An antibody Fv against a rhodanese domain

The surface we are looking at belongs to a rhodanese domain-containing protein from Campylobacterales. Our antibody covers a patch where aromatic loop residues meet a helix, a cluster of basic side chains beside it, and a tryptophan farther along. The heavy chain handles most of this, and the light chain gathers around the tryptophan.

Here is the target: MLDLGALKSLSTEEFEQKQAEGFAVIDVRRNDEWEQYGIIEGSHKITFFDESGGYDIDKFLAAFSKIVTSKEQPFILVCAHARRTKSIGEFMSLKLNYENIYELEGGINWGWIDKGYQTINP

And here is the starting antibody: VH: QVQLVQSGAEVKKPGASVKVSCKASGYTFANHAYNWVRQAPGQGLEWMGEIGPFMGYTYYDEKFQGRVTMTRDTSISTAYMELSRLRSDDTAVYYCARDLSSDDFPIAYWGQGTTVTVSS VL: DIQMTQSPSFLSASVGDRVTITCRASQSISDGLAWYQQKPEKAPKRLIYKASSLQSGVPSRFSGSGSGTEFTLTISSLQPEDFATYYCQQSYSTPYTFGQGTKLEIK

Every structure and binding outcome here is computed, not measured. Antibody residues carry H: or L: for the heavy or light chain, target residues have no prefix, and numbering is sequential along each chain. Each mutant is made from, and compared with, the best design so far, which we call the parent.

We begin with H:F54L/H:F105V. H:F54, in CDR-H2, lies against F48, F49, Y55, S87 and F91, while H:F105, in CDR-H3, rests on H81 and W110. With these edits in place, the target is predicted to be engaged better than by the parent. The leucine keeps the ring's partners and adds I88, whereas the valine only grazes the target. Perhaps a smaller, branched side chain fits the aromatic patch better, though we cannot separate the edits. This becomes the parent.

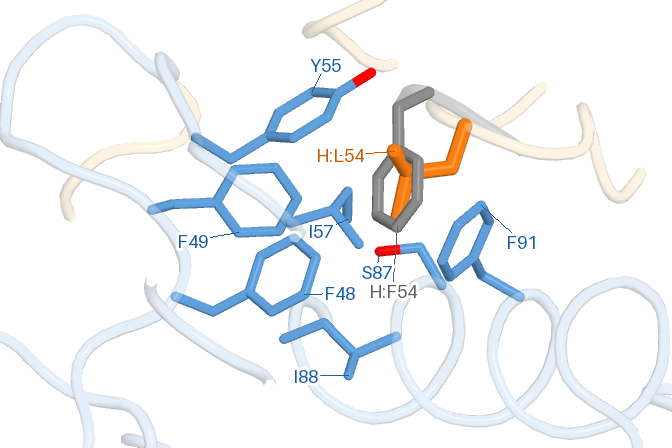
H:F54L among F48, F49, Y55, I88 and F91, with the old side chain gray, the new one orange and target residues blue. Only one of the repeated predictions is pictured each time, with dashes for its possible hydrogen bonds; some don't hold up in repeat predictions, and the text doesn't count them.

Next is H:D103N/L:K50R. H:D103 brushes R30 and H81, and L:K50, in CDR-L2, leans on H81. It would seem that the pair leaves predicted affinity about where it was. Both new residues make only glancing contact, and H:D99 loses its salt bridge to R83, so the contacts alone don't explain the tie. The parent stays.

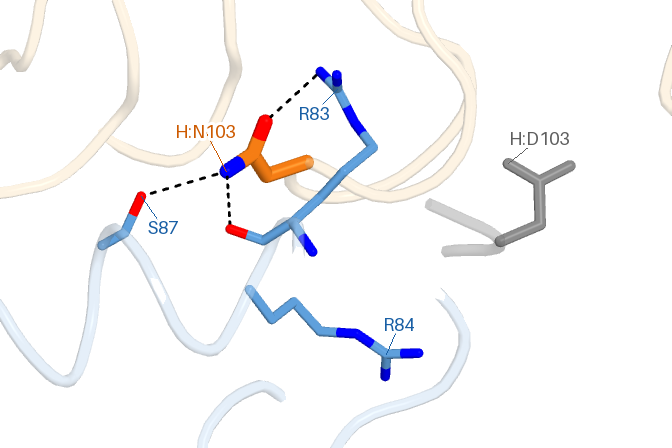
H:D103N near R83, R84 and S87, with the old binder laid onto the new pose.

In L:D31N/L:Y92W, both positions face W110: L:D31 in CDR-L1 hydrogen-bonds to it, and L:Y92 in CDR-L3 lies against it. Against the parent, this mutant likely loses on computed binding. Both contacts survive, but H:D104 loses its contact with A80 and its backbone hydrogen bond to H81. That change, or the missing negative charge, may be the cost.

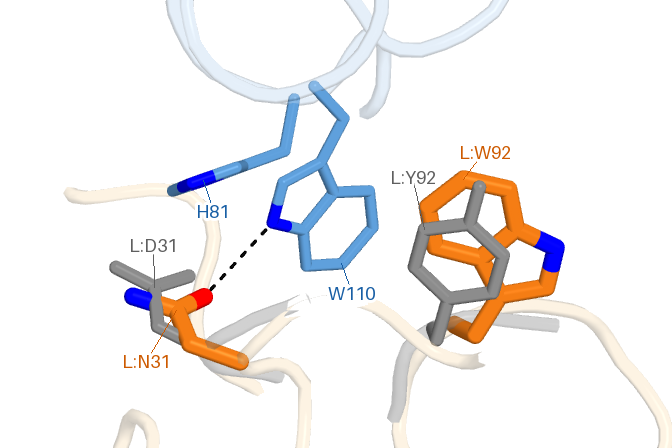
L:D31N/L:Y92W beside H81 and W110.

Now take H:H32V/H:S101T. H:H32, in CDR-H1, skims S52, and H:S101, in CDR-H3, skims G53 and R84. This form of the binder is modelled to grip the target about as tightly. The valine has no steady partner, while the threonine meets G53 and bonds to R30 through its backbone. Small gains and losses may cancel, and we keep neither edit.

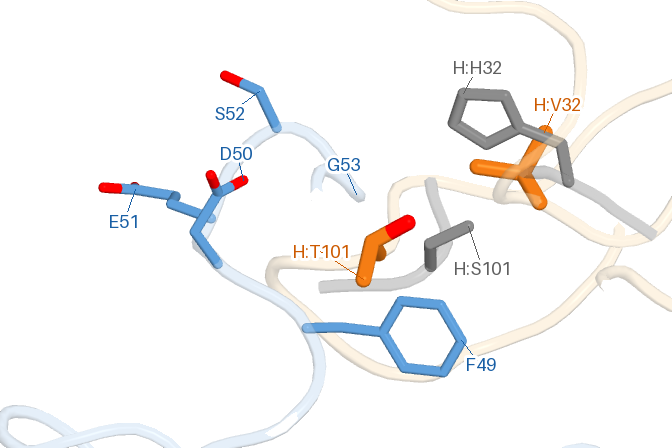
H:H32V/H:S101T by the target loop from F49 to G53.

Consider H:N31R/H:M55F. H:N31, in CDR-H1, hydrogen-bonds to the G53 backbone and touches Y55; H:M55, in CDR-H2, lies along E90, F91 and L94. For the modelled complex, this is an affinity-reducing change. Arginine reaches G54 but gives up the hydrogen bond and Y55, and phenylalanine trades E90 and L94 for K95. Either may be too bulky for its place.

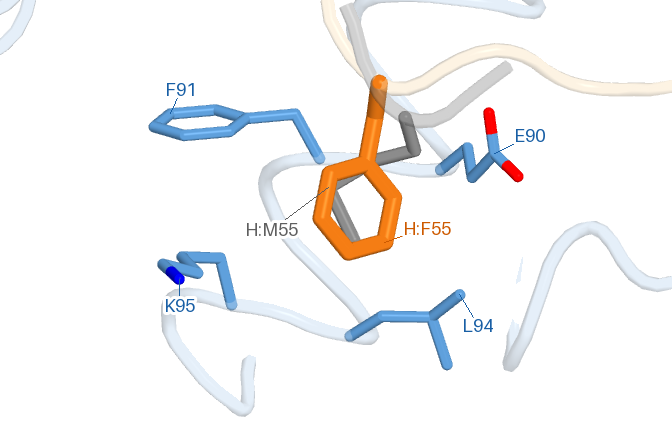
H:M55F against E90, F91, L94 and K95.

L:Y92W/L:T94Y takes us to CDR-L3, where L:Y92 rests on W110 and L:T94 has no steady partner. Here's what the pair does in the prediction: it raises affinity. The tryptophan stays on W110, the tyrosine just reaches the target's L2, and H:D104 gains a hydrogen bond to H81, though other heavy-chain contacts go. Since L:Y92W also appeared in a losing mutant, its companion edit seems to matter. We carry both edits forward.

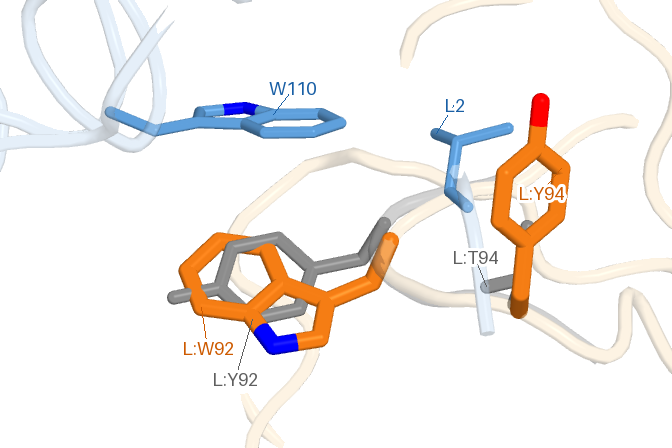
L:Y92W/L:T94Y with the target's L2 and W110.

In CDR-L1 we have L:D31G/L:G32A. The aspartate hydrogen-bonds to W110, which the glycine only brushes. With these edits in place, the target is predicted to be engaged worse than by the parent. Alanine settles against W110, but the aspartate's hydrogen bond goes, as does the one from L:S30 to D114. The added packing probably cannot repay those polar losses.

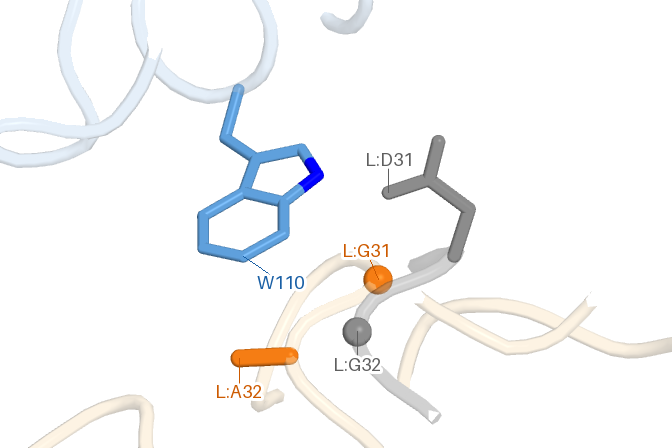
L:D31G/L:G32A next to W110.

Then comes H:N31S/H:V105F. H:N31 holds G53 and Y55, and H:V105 grazes R83. It would seem that these edits leave predicted affinity higher. Serine keeps the hydrogen bond to the G53 backbone and adds contact with F49, while the restored phenylalanine lightly touches H81 and W110. Elsewhere, H:S101 bonds to R30 and L:K50 to Y37. A shorter polar residue may let the loops seat more closely, although either edit could be responsible. This is our new parent.

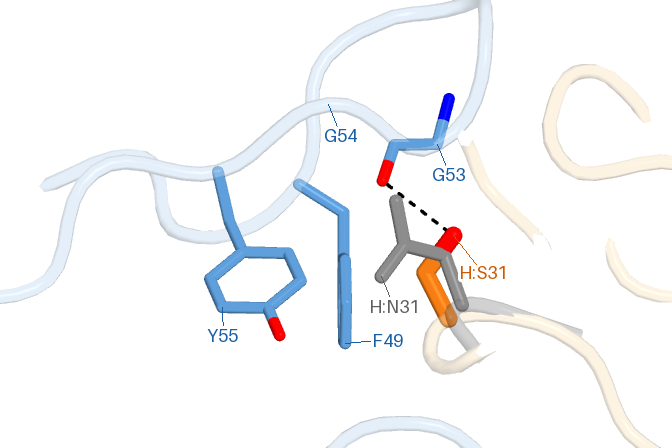
H:N31S beside F49, G53, G54 and Y55.

H:S31N/H:L54F changes that serine, on F49, G53 and Y55, and the leucine in the aromatic patch. Against the parent, it likely loses on computed binding, and by a wide margin. Asparagine keeps the serine's contacts, but phenylalanine misses I88 and F91. That suggests the ring fits less well than leucine, without clearing the asparagine.

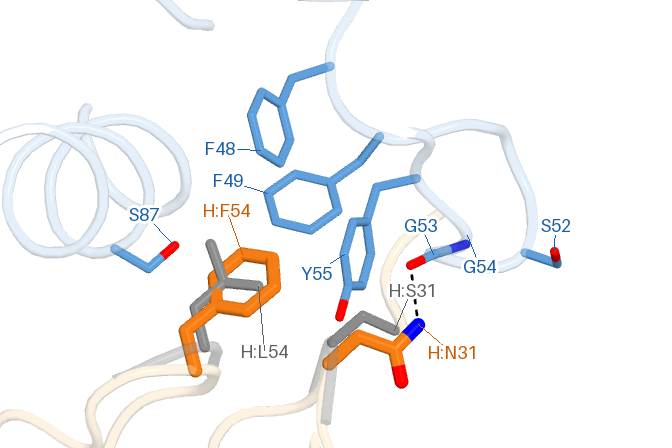
H:S31N/H:L54F among F48, F49, G53, Y55 and S87.

Now H:T28H/H:P53Y. H:T28, in CDR-H1, skims S52 through G54, and H:P53, in CDR-H2, sits on S87. This form is expected to grip the target less tightly. Yet histidine lies more fully on its loop, and tyrosine adds F49, R83 and R84. The contacts don't explain the loss; possibly the proline is needed to shape CDR-H2.

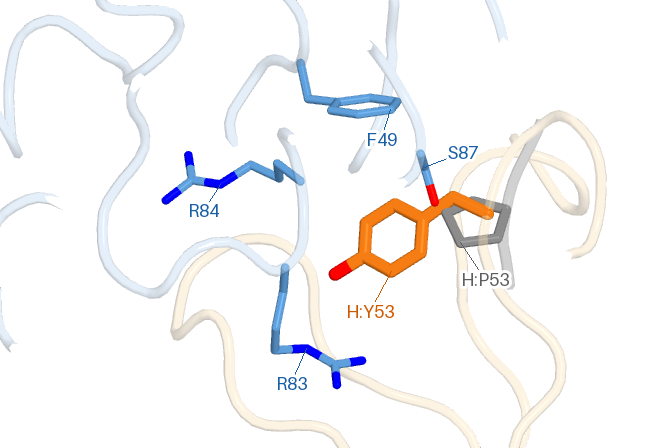
H:P53Y near F49, R83, R84 and S87.

With L:S91Q/L:W92I we return to W110, which L:S91 brushes and L:W92 rests on. For the modelled complex, this is an affinity-neutral change. Glutamine and isoleucine take over the same roles, suggesting that W110 does not require an aromatic partner here. The parent stays.

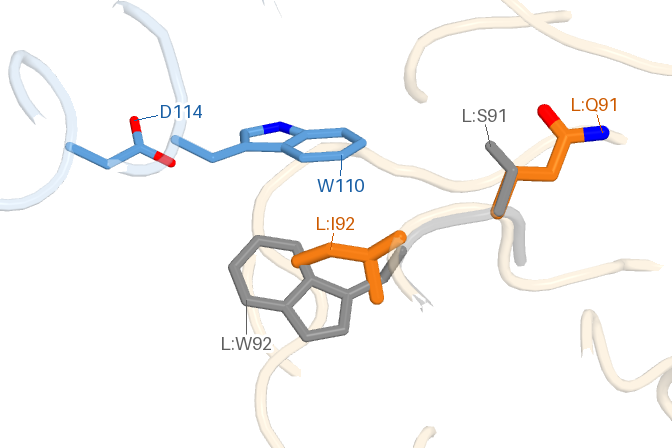
L:S91Q/L:W92I with W110 and D114.

Next, H:Y59W/H:S101R. H:Y59, in CDR-H2, covers the target's M1 and L2, and H:S101 hydrogen-bonds to R30 and G53. Here's what the pair does: it keeps predicted affinity essentially unchanged. Tryptophan retains only L2. Arginine keeps the backbone bond to R30 and lies against F49 and G53, but brings its charge near R83, which may offset the packing. Neither is kept.

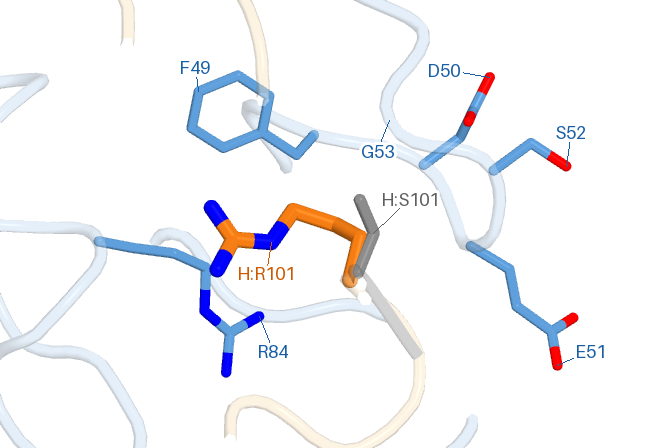
H:S101R by F49, E51, G53 and R84.

In H:A30K/H:S102F, the alanine grazes Y55, and the serine's backbone bonds to R30 and E51. With these edits in place, the target is predicted to be engaged about as well as by the parent, which we retain. Lysine still only grazes Y55, and phenylalanine keeps R30 but lets go of E51, so the E51 contact may contribute little.

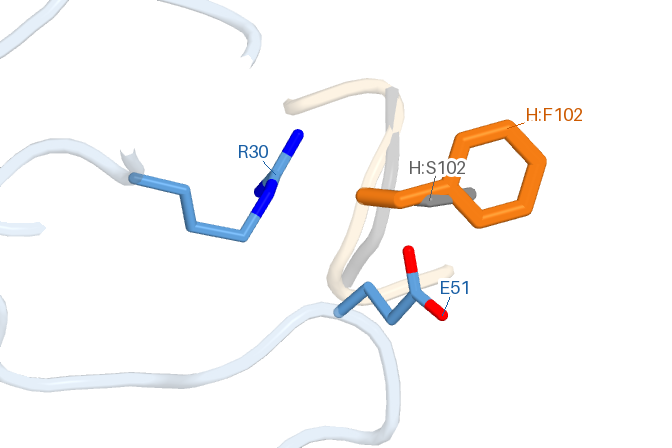
H:S102F beside R30 and E51.

Take H:M55L/L:W92V, where the methionine lies along E90, F91 and L94 and the tryptophan on W110. It would seem that this leaves computed affinity about where it was. Leucine covers the same helix face plus K95, and valine still reaches W110. Both sites appear to accept aliphatic substitutes, and the parent stands.

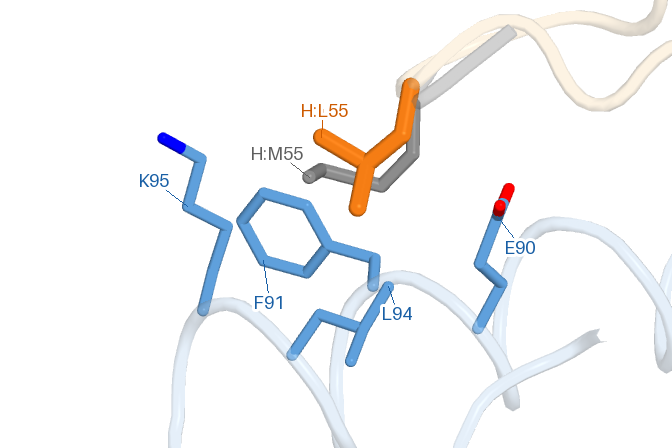
H:M55L along E90, F91, L94 and K95.

H:L54F/H:M55R changes neighbours, the leucine in the aromatic patch and the methionine on the helix. Against the parent, this mutant likely loses on modelled binding. The pose shifts: phenylalanine moves to E90, F91 and L94, arginine forms a salt bridge with D3, and H:S31 lets go of F49 and G53. The new bridge apparently cannot make up for leaving most of the patch.

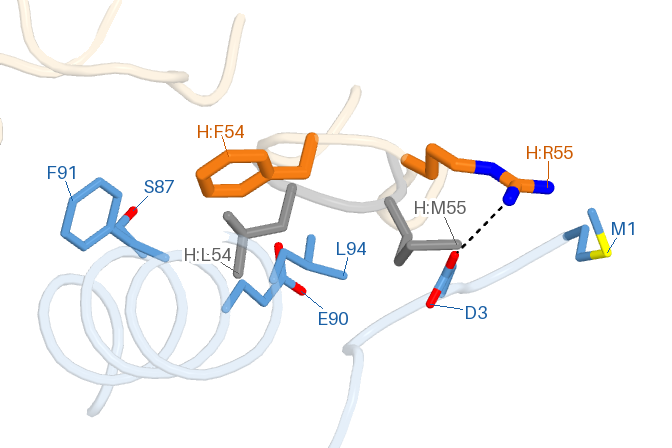
H:L54F/H:M55R near D3, E90, F91 and L94, with the old binder laid onto the new pose.

Now H:S31N/H:G52F. The serine holds F49, G53 and Y55, while H:G52, in CDR-H2, has no steady target contact. This form is predicted to grip the target far less tightly. The pose shifts, asparagine lacks the G53 bond, the new ring merely brushes R83, and H:L54 loses F48 and F49. Since asparagine made that bond in earlier designs, the likelier cause of the shift is a lack of room at H:G52.

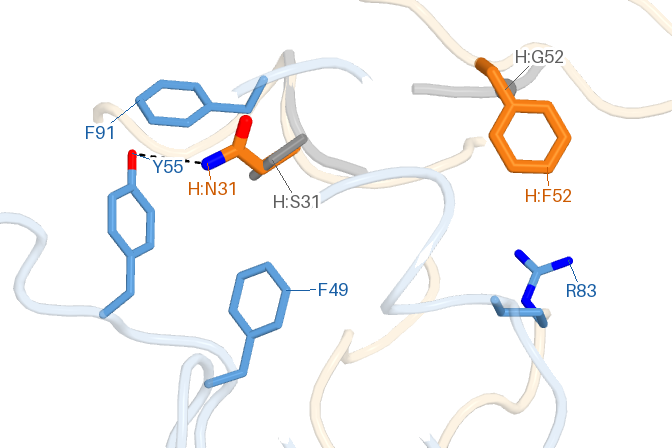
H:S31N/H:G52F near F49, Y55, R83 and F91, with the old binder laid onto the new pose.

Consider H:Y57V/H:D99E. H:Y57, in CDR-H2, spans the target's L2, L4, K86, S87 and E90, and H:D99, in CDR-H3, pairs with R83. For the modelled complex, this is an affinity-reducing change. Glutamate keeps the salt bridge, but valine reaches only L4 and E90, so losing the tyrosine's breadth is the more plausible cause.

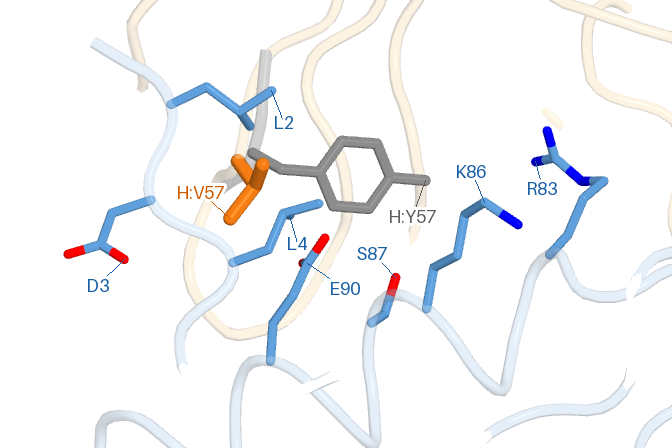
H:Y57V among the target's L2, L4, K86, S87 and E90.

The best design overall is therefore the parent that H:N31S/H:V105F produced. It differs from the start by H:N31S/H:F54L/L:Y92W/L:T94Y and is predicted to bind far better.

Here is its sequence: VH: QVQLVQSGAEVKKPGASVKVSCKASGYTFASHAYNWVRQAPGQGLEWMGEIGPLMGYTYYDEKFQGRVTMTRDTSISTAYMELSRLRSDDTAVYYCARDLSSDDFPIAYWGQGTTVTVSS VL: DIQMTQSPSFLSASVGDRVTITCRASQSISDGLAWYQQKPEKAPKRLIYKASSLQSGVPSRFSGSGSGTEFTLTISSLQPEDFATYYCQQSWSYPYTFGQGTKLEIK

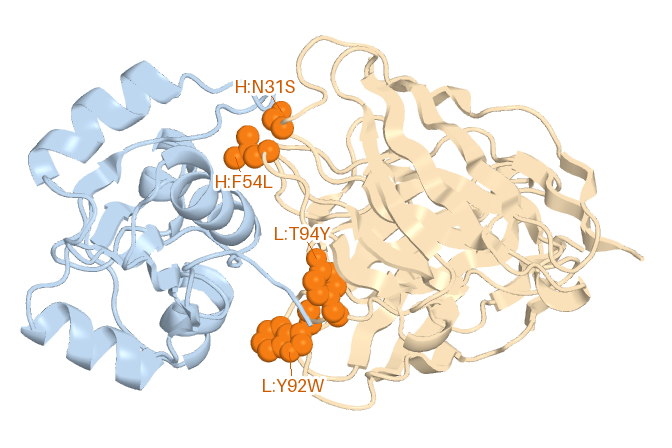
The whole final complex, with the target pale blue, the binder pale orange and the side chains that differ from the start as orange spheres.

So what does this target want? The edits came in pairs, so single-position preferences are inferences. At the aromatic patch, the predictions favor leucine at H:54 and a small polar residue, serine, at H:31 to bond with the G53 backbone. Around them they favor glycine at H:52, proline at H:53, methionine or leucine at H:55, and a broad tyrosine at H:57.

In the basic cluster, the favored model pairs H:E50 and H:D99 with R83, which L:Y96 also hydrogen-bonds, and H:D104 with R84, though these contacts are largely untested. Around W110 and D114, the predictions favor keeping L:S30 and L:D31, with a hydrophobic residue at L:92, where tryptophan, isoleucine and valine all serve alongside tyrosine at L:94.

What they disfavor is an aromatic ring at H:52, H:53 or H:54, a long side chain at H:31, a short one at H:57, and removal of the aspartate at L:31. On this surface, predicted binding seems to depend more on side chains that fit than on side chains that touch more.